Designing a nanobody against a TusA family sulfurtransferase

A binder at this site on the TusA family sulfurtransferase from Vineibacter terrae faces mixed chemistry. A helix carries greasy side chains alongside long, positively charged ones, and next to it a strand runs into a loop with acidic side chains and a polar backbone. Covering the greasy parts is useful, but any polar group that gets buried needs a partner to replace the water it loses.

The structures and binding outcomes here all came from a structure prediction model, not from measurement.

The target sequence: MSPEASIDITGDVCPMTFVRVKLALEKLPSGAVLRVRLNAGEPLRNVPRSARAEGHEILELVPEAEGSSIHRLMLRRS

The starting nanobody, numbered sequentially rather than by an antibody scheme: QVQLQESGGGLVQAGGSLRLSCAASEHISSIDTMGWFRQAPGKEREFVAAISINDDATYYADSVKGRFTISRDNAKRTQYLQMSSLKPEDTAVYYCAAFNLFTSYDGGPFKVYWGQGTQVTVSS

Folding the sequences together gives this model.
Amino acid sequence: MSPEASIDITGDVCPMTFVRVKLALEKLPSGAVLRVRLNAGEPLRNVPRSARAEGHEILELVPEAEGSSIHRLMLRRS
Amino acid sequence: QVQLQESGGGLVQAGGSLRLSCAASEHISSIDTMGWFRQAPGKEREFVAAISINDDATYYADSVKGRFTISRDNAKRTQYLQMSSLKPEDTAVYYCAAFNLFTSYDGGPFKVYWGQGTQVTVSS
Repeated sequence: MSPEASIDITGDVCPMTFVRVKLALEKLPSGAVLRVRLNAGEPLRNVPRSARAEGHEILELVPEAEGSSIHRLMLRRS
Repeated sequence: QVQLQESGGGLVQAGGSLRLSCAASEHISSIDTMGWFRQAPGKEREFVAAISINDDATYYADSVKGRFTISRDNAKRTQYLQMSSLKPEDTAVYYCAAFNLFTSYDGGPFKVYWGQGTQVTVSS
């Protein structure tokens, strides 16, 4: 799938991690796909959970590479 | 050095209004968004409102939609948060922020500029 936008939040800490994702999604039309690069730990727990709570669809959540702590999250805006 | 300075906080009765202001000491070329966050005692800092510098598009947390309005004056490098119909649960320290929504494709540095905070207390 081809995302309409990409964002890298590996340099962010709470609360900016989900806030940047939220605002990026709100700039996109309904049905658009956002690719998110995020760290393991709190971002990996919080960002997908918060995106689901706001009604967005998780299309993919996988490590960037085998053994990587950095993950790729693909979201579809509701 | 870039500094963000908040003003306008204070004590207000429930149902009342306040206007917060945030001025930047100089132009910040690396940002595309200004906004407000708040932190109540014992809670994490949470998003309140944001405005895009490029097109003035506005964004609000669900808990404040319809009650708060964010705006800005580019010539004064100032943003405003008009708070109306205030509730005791709006009590918090309010922080001005300037940031970007997207990083560069090469993973350039994330930048968030924070103000020092202004207290808003809403009495019942």

At the start, the binder's framework residues F37 and F47, with Y59 in CDR2 and F99 in CDR3, covered the target helix around M16, V19 and L23. The binder's backbone at N100 and L101 hydrogen bonded to target R20, and more of CDR3 reached toward target D8 and D12. Each candidate was compared with the reference, the best design up to that point. Substitutions always refer to the binder.

Consider Y59->F + F99->Y, which was predicted to leave binding about the same. Without its hydroxyl, the ring at 59 still lay against target L23 and E26 and also reached K27. Adding a hydroxyl at 99 went with losing target M16 and only grazing L23. The changes may have offset each other, and the reference stood.

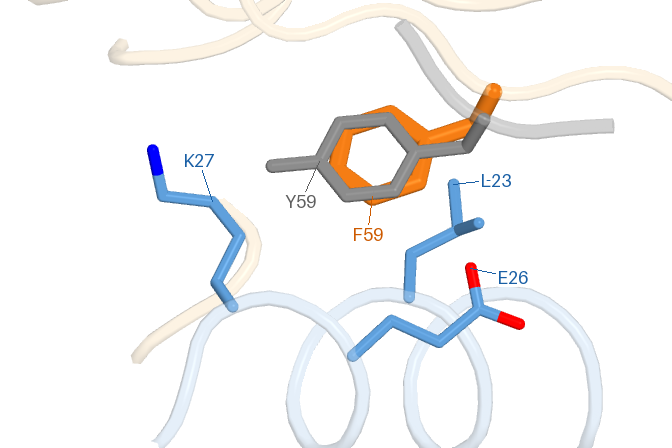
Y59->F beside target L23, E26 and K27, with the old side chain gray, the new one orange and target residues blue, as in the other close-ups. The close-ups each come from a single predicted structure, whose polar contacts are dashed; the text goes by what most predictions agree on, which may be fewer bonds.

The predicted outcome of F102->W + F110->Y, both in CDR3, was a gain in binding. F102 had rested on target A24, while the larger tryptophan also reached A5 and K27, spanning strand and helix. Y110 traded the phenylalanine's contact with target D12 and R20 for hydrogen bonds to the side chain and backbone of D8. Binder Y59 also gained a hydrogen bond to target K27. Either substitution could have helped, and the pair became the reference.

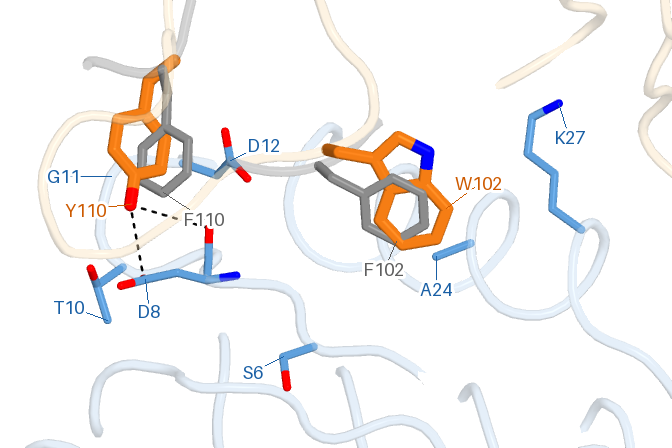
F102->W and F110->Y among target residues including D8, G11, A24 and K27.

Quick pass on L101->W + Y110->Q: it seemed to hurt modelled binding badly. L101, in CDR3, had nestled among target R20, L23, A24 and K27, where tryptophan may have been too bulky, and Y110 had held D8. The candidate could not be placed reliably on the target, so its own contacts were unknown.

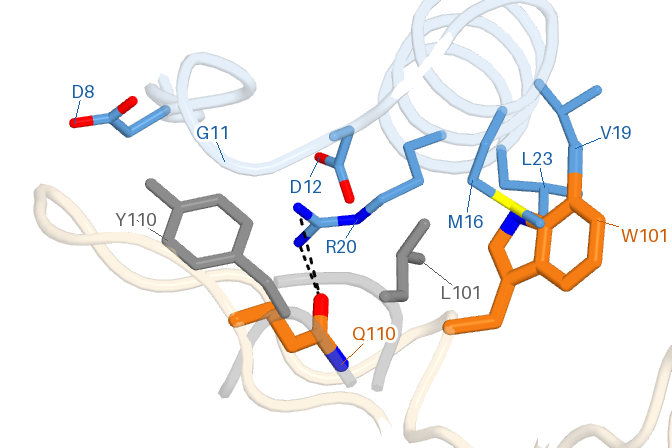
L101->W and Y110->Q with target residues including D8, R20 and L23.

Consider D55->W + Y59->Q, which was predicted to weaken binding greatly. No trustworthy complex emerged. Both CDR2 residues had engaged target K27, D55 through a salt bridge and Y59 through its ring and a hydrogen bond. Removing the negative charge and the ring together plausibly left that lysine poorly held.

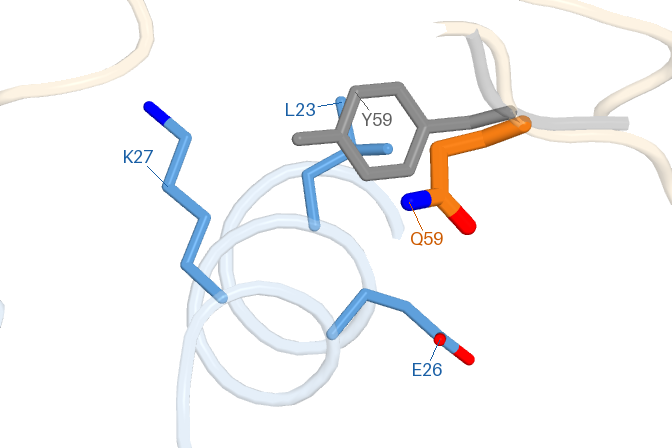
Y59->Q next to target L23, E26 and K27.

The computed outcome of S52->R + W102->R was a large loss of binding, with no dependable docking position. S52, in CDR2, had lightly brushed target K27, and W102 had lain against it. Putting positive charges on both sides of a lysine probably caused repulsion, besides sacrificing the tryptophan's broad surface.

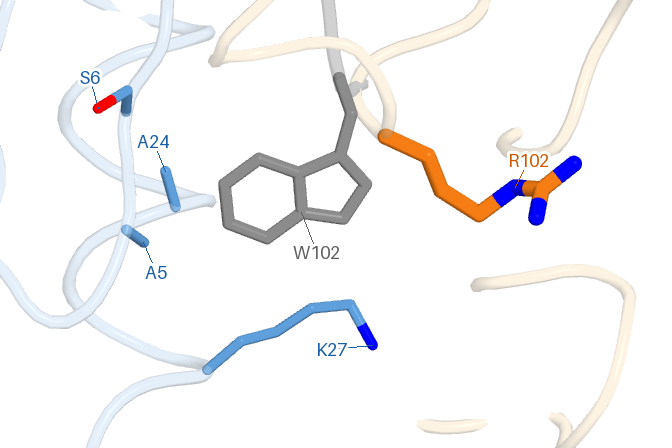
W102->R, laid onto the earlier design's pose, with target A5, S6, A24 and K27.

Quick pass on L101->F + K111->I: predicted binding fell sharply, and the binder's placement was uncertain. K111, in CDR3, had only skimmed target R20, whereas L101 had sat snugly against the helix. A rigid ring fitting poorly in the leucine's place was the likelier cause, though this pair could not prove it.

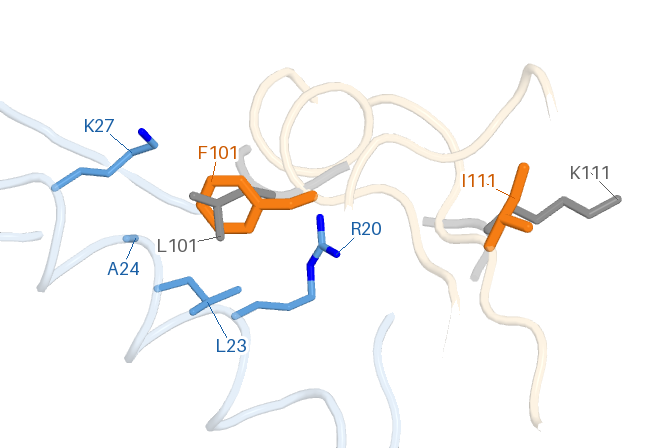
L101->F and K111->I near target R20, L23, A24 and K27.

Consider L101->M + T103->F, which was expected to worsen binding. Methionine kept target L23 and K27 but lost A24 and R20, including the backbone hydrogen bond. Further along CDR3, F103 gave up the threonine's hydrogen bond to the target D8 backbone and merely grazed the strand. Greasy side chains evidently did not guarantee a close fit.

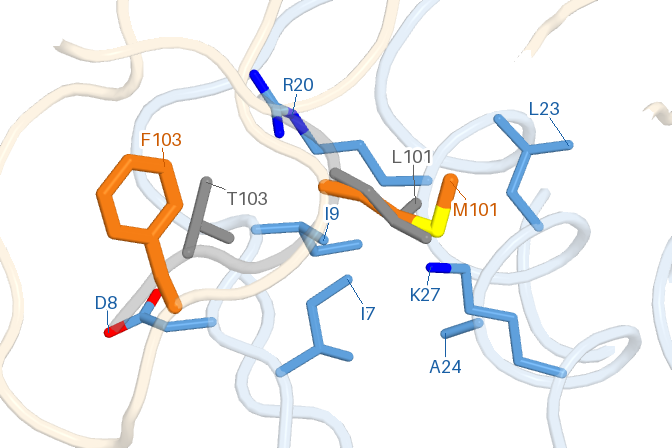
L101->M and T103->F with target residues including D8, R20, L23 and K27.

The predicted outcome of F99->P + Y110->L was a loss of binding, without a reliable structure to inspect. Proline removed the ring that had covered target M16 and L23, and may have constrained the base of CDR3. Leucine had no hydroxyl to offer target D8.

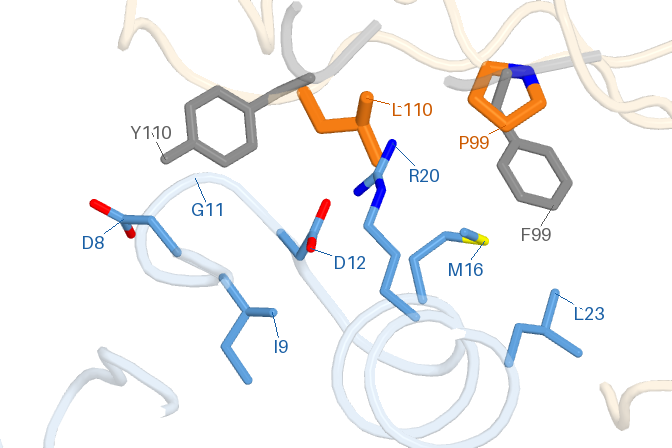
F99->P and Y110->L, laid onto the earlier design's pose, with target residues including D8, M16 and L23.

Quick pass on S104->R + K111->Q: it seemed to hurt predicted binding. The old CDR3 residues had only brushed target D8 and R20, respectively, and neither replacement found a lasting contact, so the arginine made no stable salt bridge with D8. Binder T103 also slipped off target R20, hinting at a shift in the loop.

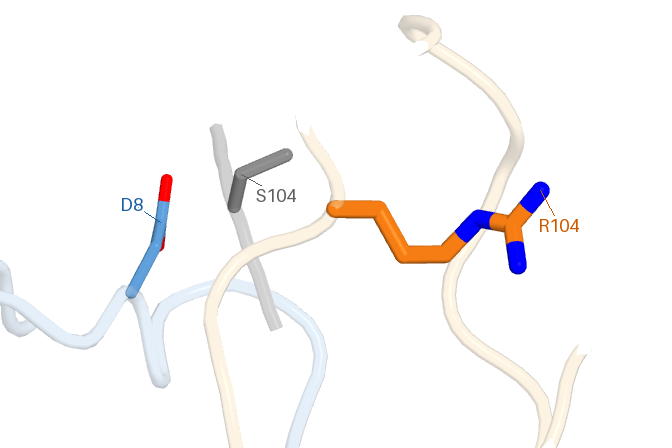
S104->R near target D8.

Consider F99->I + Y105->V, which came out far worse for modelled binding. F99 had covered target M16 and L23, and Y105, also in CDR3, had leaned on target D8 and R37. Smaller, branched side chains may have been unable to reach those surfaces, but the complex was too uncertain to tell.

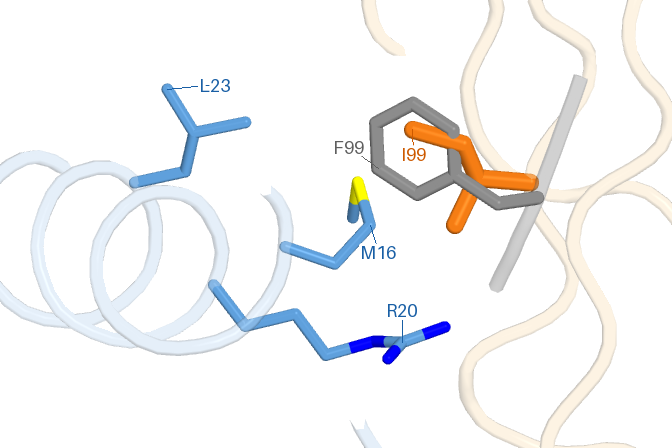
F99->I, laid onto the earlier design's pose, with target M16, R20 and L23.

The computed outcome of Y105->W + Y110->R was no real change in binding. W105 left target D8 and spread over S6, R35, V36 and R37, while R110 replaced the tyrosine's hydrogen bonds to D8 with a salt bridge. These looked like roughly even trades, and the reference still carried W102 and Y110.

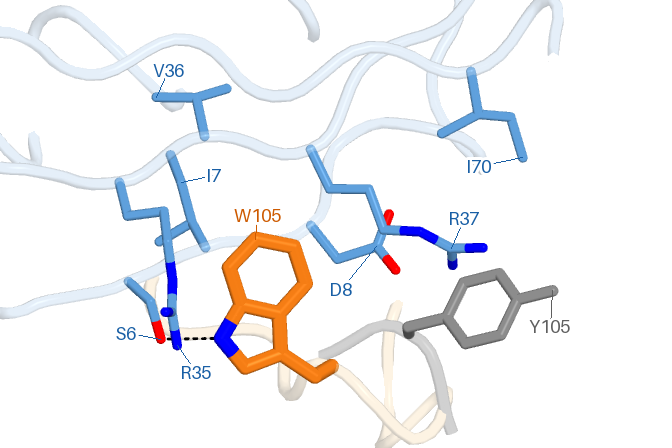
Y105->W with target residues including S6, D8, R35, V36 and R37.

Quick pass on S104->Q + Y110->G: it seemed to help predicted binding. The contacts did not explain why. Q104 had no consistent partner, G110 surrendered the hydrogen bonds to target D8 and only brushed R20, and binder Y59 lost hold of target K27. Glycine may have let CDR3 adopt a more comfortable shape. Both substitutions joined W102 in the new reference.

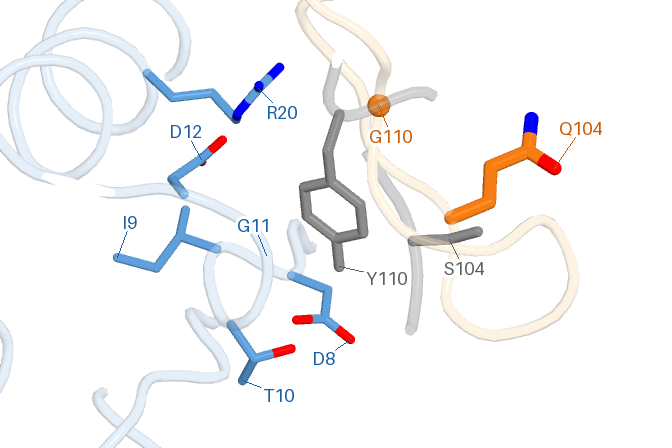
S104->Q and Y110->G near target D8 through D12 and R20.

Consider W102->F + G110->F, which restored both starting residues and was predicted to weaken binding greatly. F102 touched the same target residues as the tryptophan had (A5, I7, A24 and K27), and F110 settled against D8 and R20. However, binder L101 lost target A24, and binder T103 lost its close fit with R20. CDR3 may have been displaced, though that seemed a modest change for so large a drop.

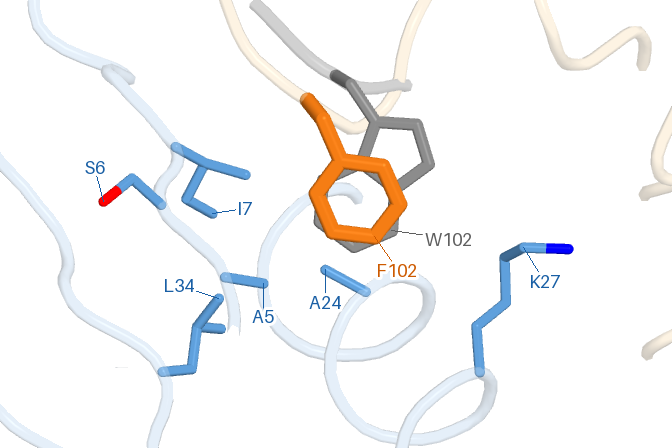
W102->F with target residues including A5, I7, A24 and K27.

The predicted outcome of S52->A + F99->G was a large loss of binding, with no credible placement. In this reference S52 hydrogen bonded to target K27, which alanine's side chain could not do. Glycine at 99 probably left a hole over target M16 and L23.

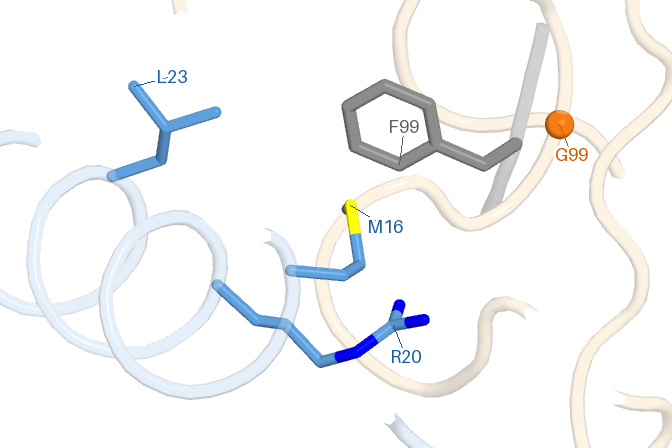
F99->G, laid onto the earlier design's pose, with target M16, R20 and L23.

Quick pass on D55->R + T103->I: computed binding dropped steeply. The salt bridge to target K27 became a close approach of like charges, and binder S52 lost its hydrogen bond to the same lysine. I103 lost the threonine's bond to the target D8 backbone and made only glancing contact. Repulsion was a natural suspect, but the substitutions were not tested apart.

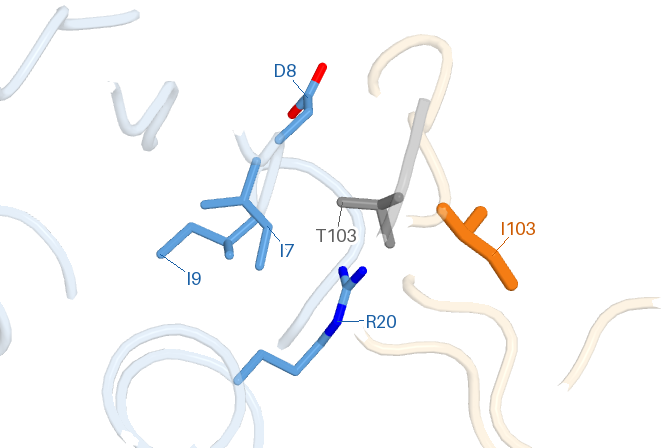
T103->I beside target I7, D8, I9 and R20.

Consider S52->G + T103->S, which was expected to worsen binding. G52 lost the hydrogen bond to target K27. S103, despite keeping a hydroxyl, no longer bonded to the target D8 backbone and only skimmed R20. Binder Y59 regained its hold on target K27, apparently without making up the difference.

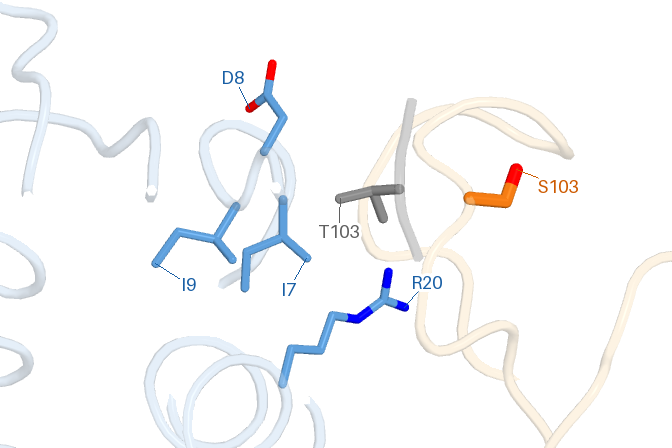
T103->S beside target I7, D8, I9 and R20.

The modelled outcome of T103->N + K111->N was a gain in binding. N103 also gave up the bond to target D8, but this time neighboring binder Q104 took over, hydrogen bonding to that residue's backbone and side chain. Where K111 had had no lasting contact, N111 bonded to target D12 and the backbone of G11. Amides both donate and accept hydrogen bonds, which plausibly suited this polar loop. The pair was carried into the reference.

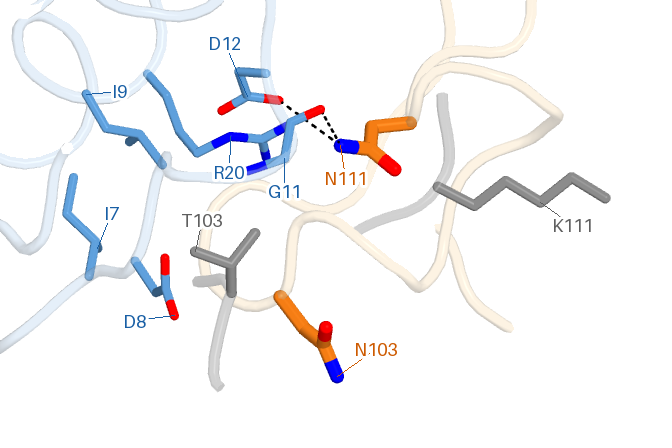
T103->N and K111->N with target residues including D8, G11, D12 and R20.

Quick pass on W102->F + G110->Y: it seemed to hurt predicted binding badly. F102 kept target A24 and K27 but lost A5 and I7. Y110 moved against target G11 and D12, and binder Q104 lost its hydrogen bonds to D8. Tyrosine had been acceptable at 110 earlier, so any crowding probably depended on the remodelled loop, and the smaller ring at 102 may have shared the blame.

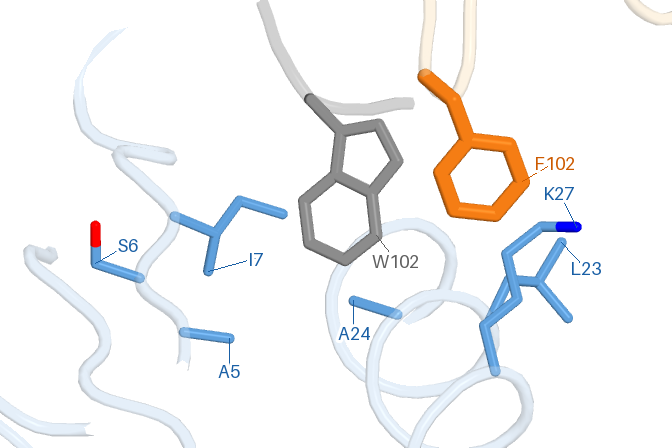
W102->F with target residues including A5, I7, A24 and K27.

The best design overall carried F102->W + T103->N + S104->Q + F110->G + K111->N. It was predicted to bind far better than the start, with moderate confidence in the modelled interface.

Its sequence: QVQLQESGGGLVQAGGSLRLSCAASEHISSIDTMGWFRQAPGKEREFVAAISINDDATYYADSVKGRFTISRDNAKRTQYLQMSSLKPEDTAVYYCAAFNLWNQYDGGPGNVYWGQGTQVTVSS

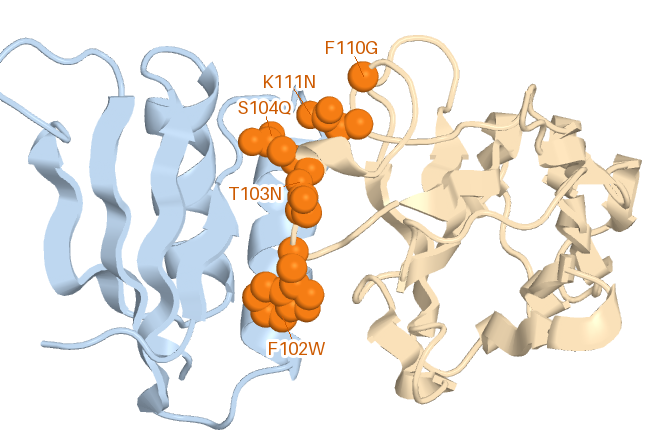
The final complex, with the target pale blue, the binder pale orange and side chains that differ from the start as orange spheres.

Because substitutions came in pairs, the preferences at individual positions remained inferences. On the target helix, the predictions favored a hydrophobic cover over P15, M16, V19 and L23, supplied by binder F37, F47, F99 and V112. They favored leucine at binder 101, with the backbone there and at 100 bonded to target R20, and tryptophan at 102 spanning helix and strand. Around target K27, they favored the hydroxyls of binder S52 and Y59 and the negative charge of D55. Along target D8 to D12, they favored the neutral amides of binder Q104 and N111, accompanied by N103 and G110.

The predictions argued against positive charge near target K27, aromatic rings at binder 101, smaller side chains at 99 and greasy ones at 103. Once CDR3 had been remodelled, they also disfavored returning to phenylalanine at 102 together with a ring at 110.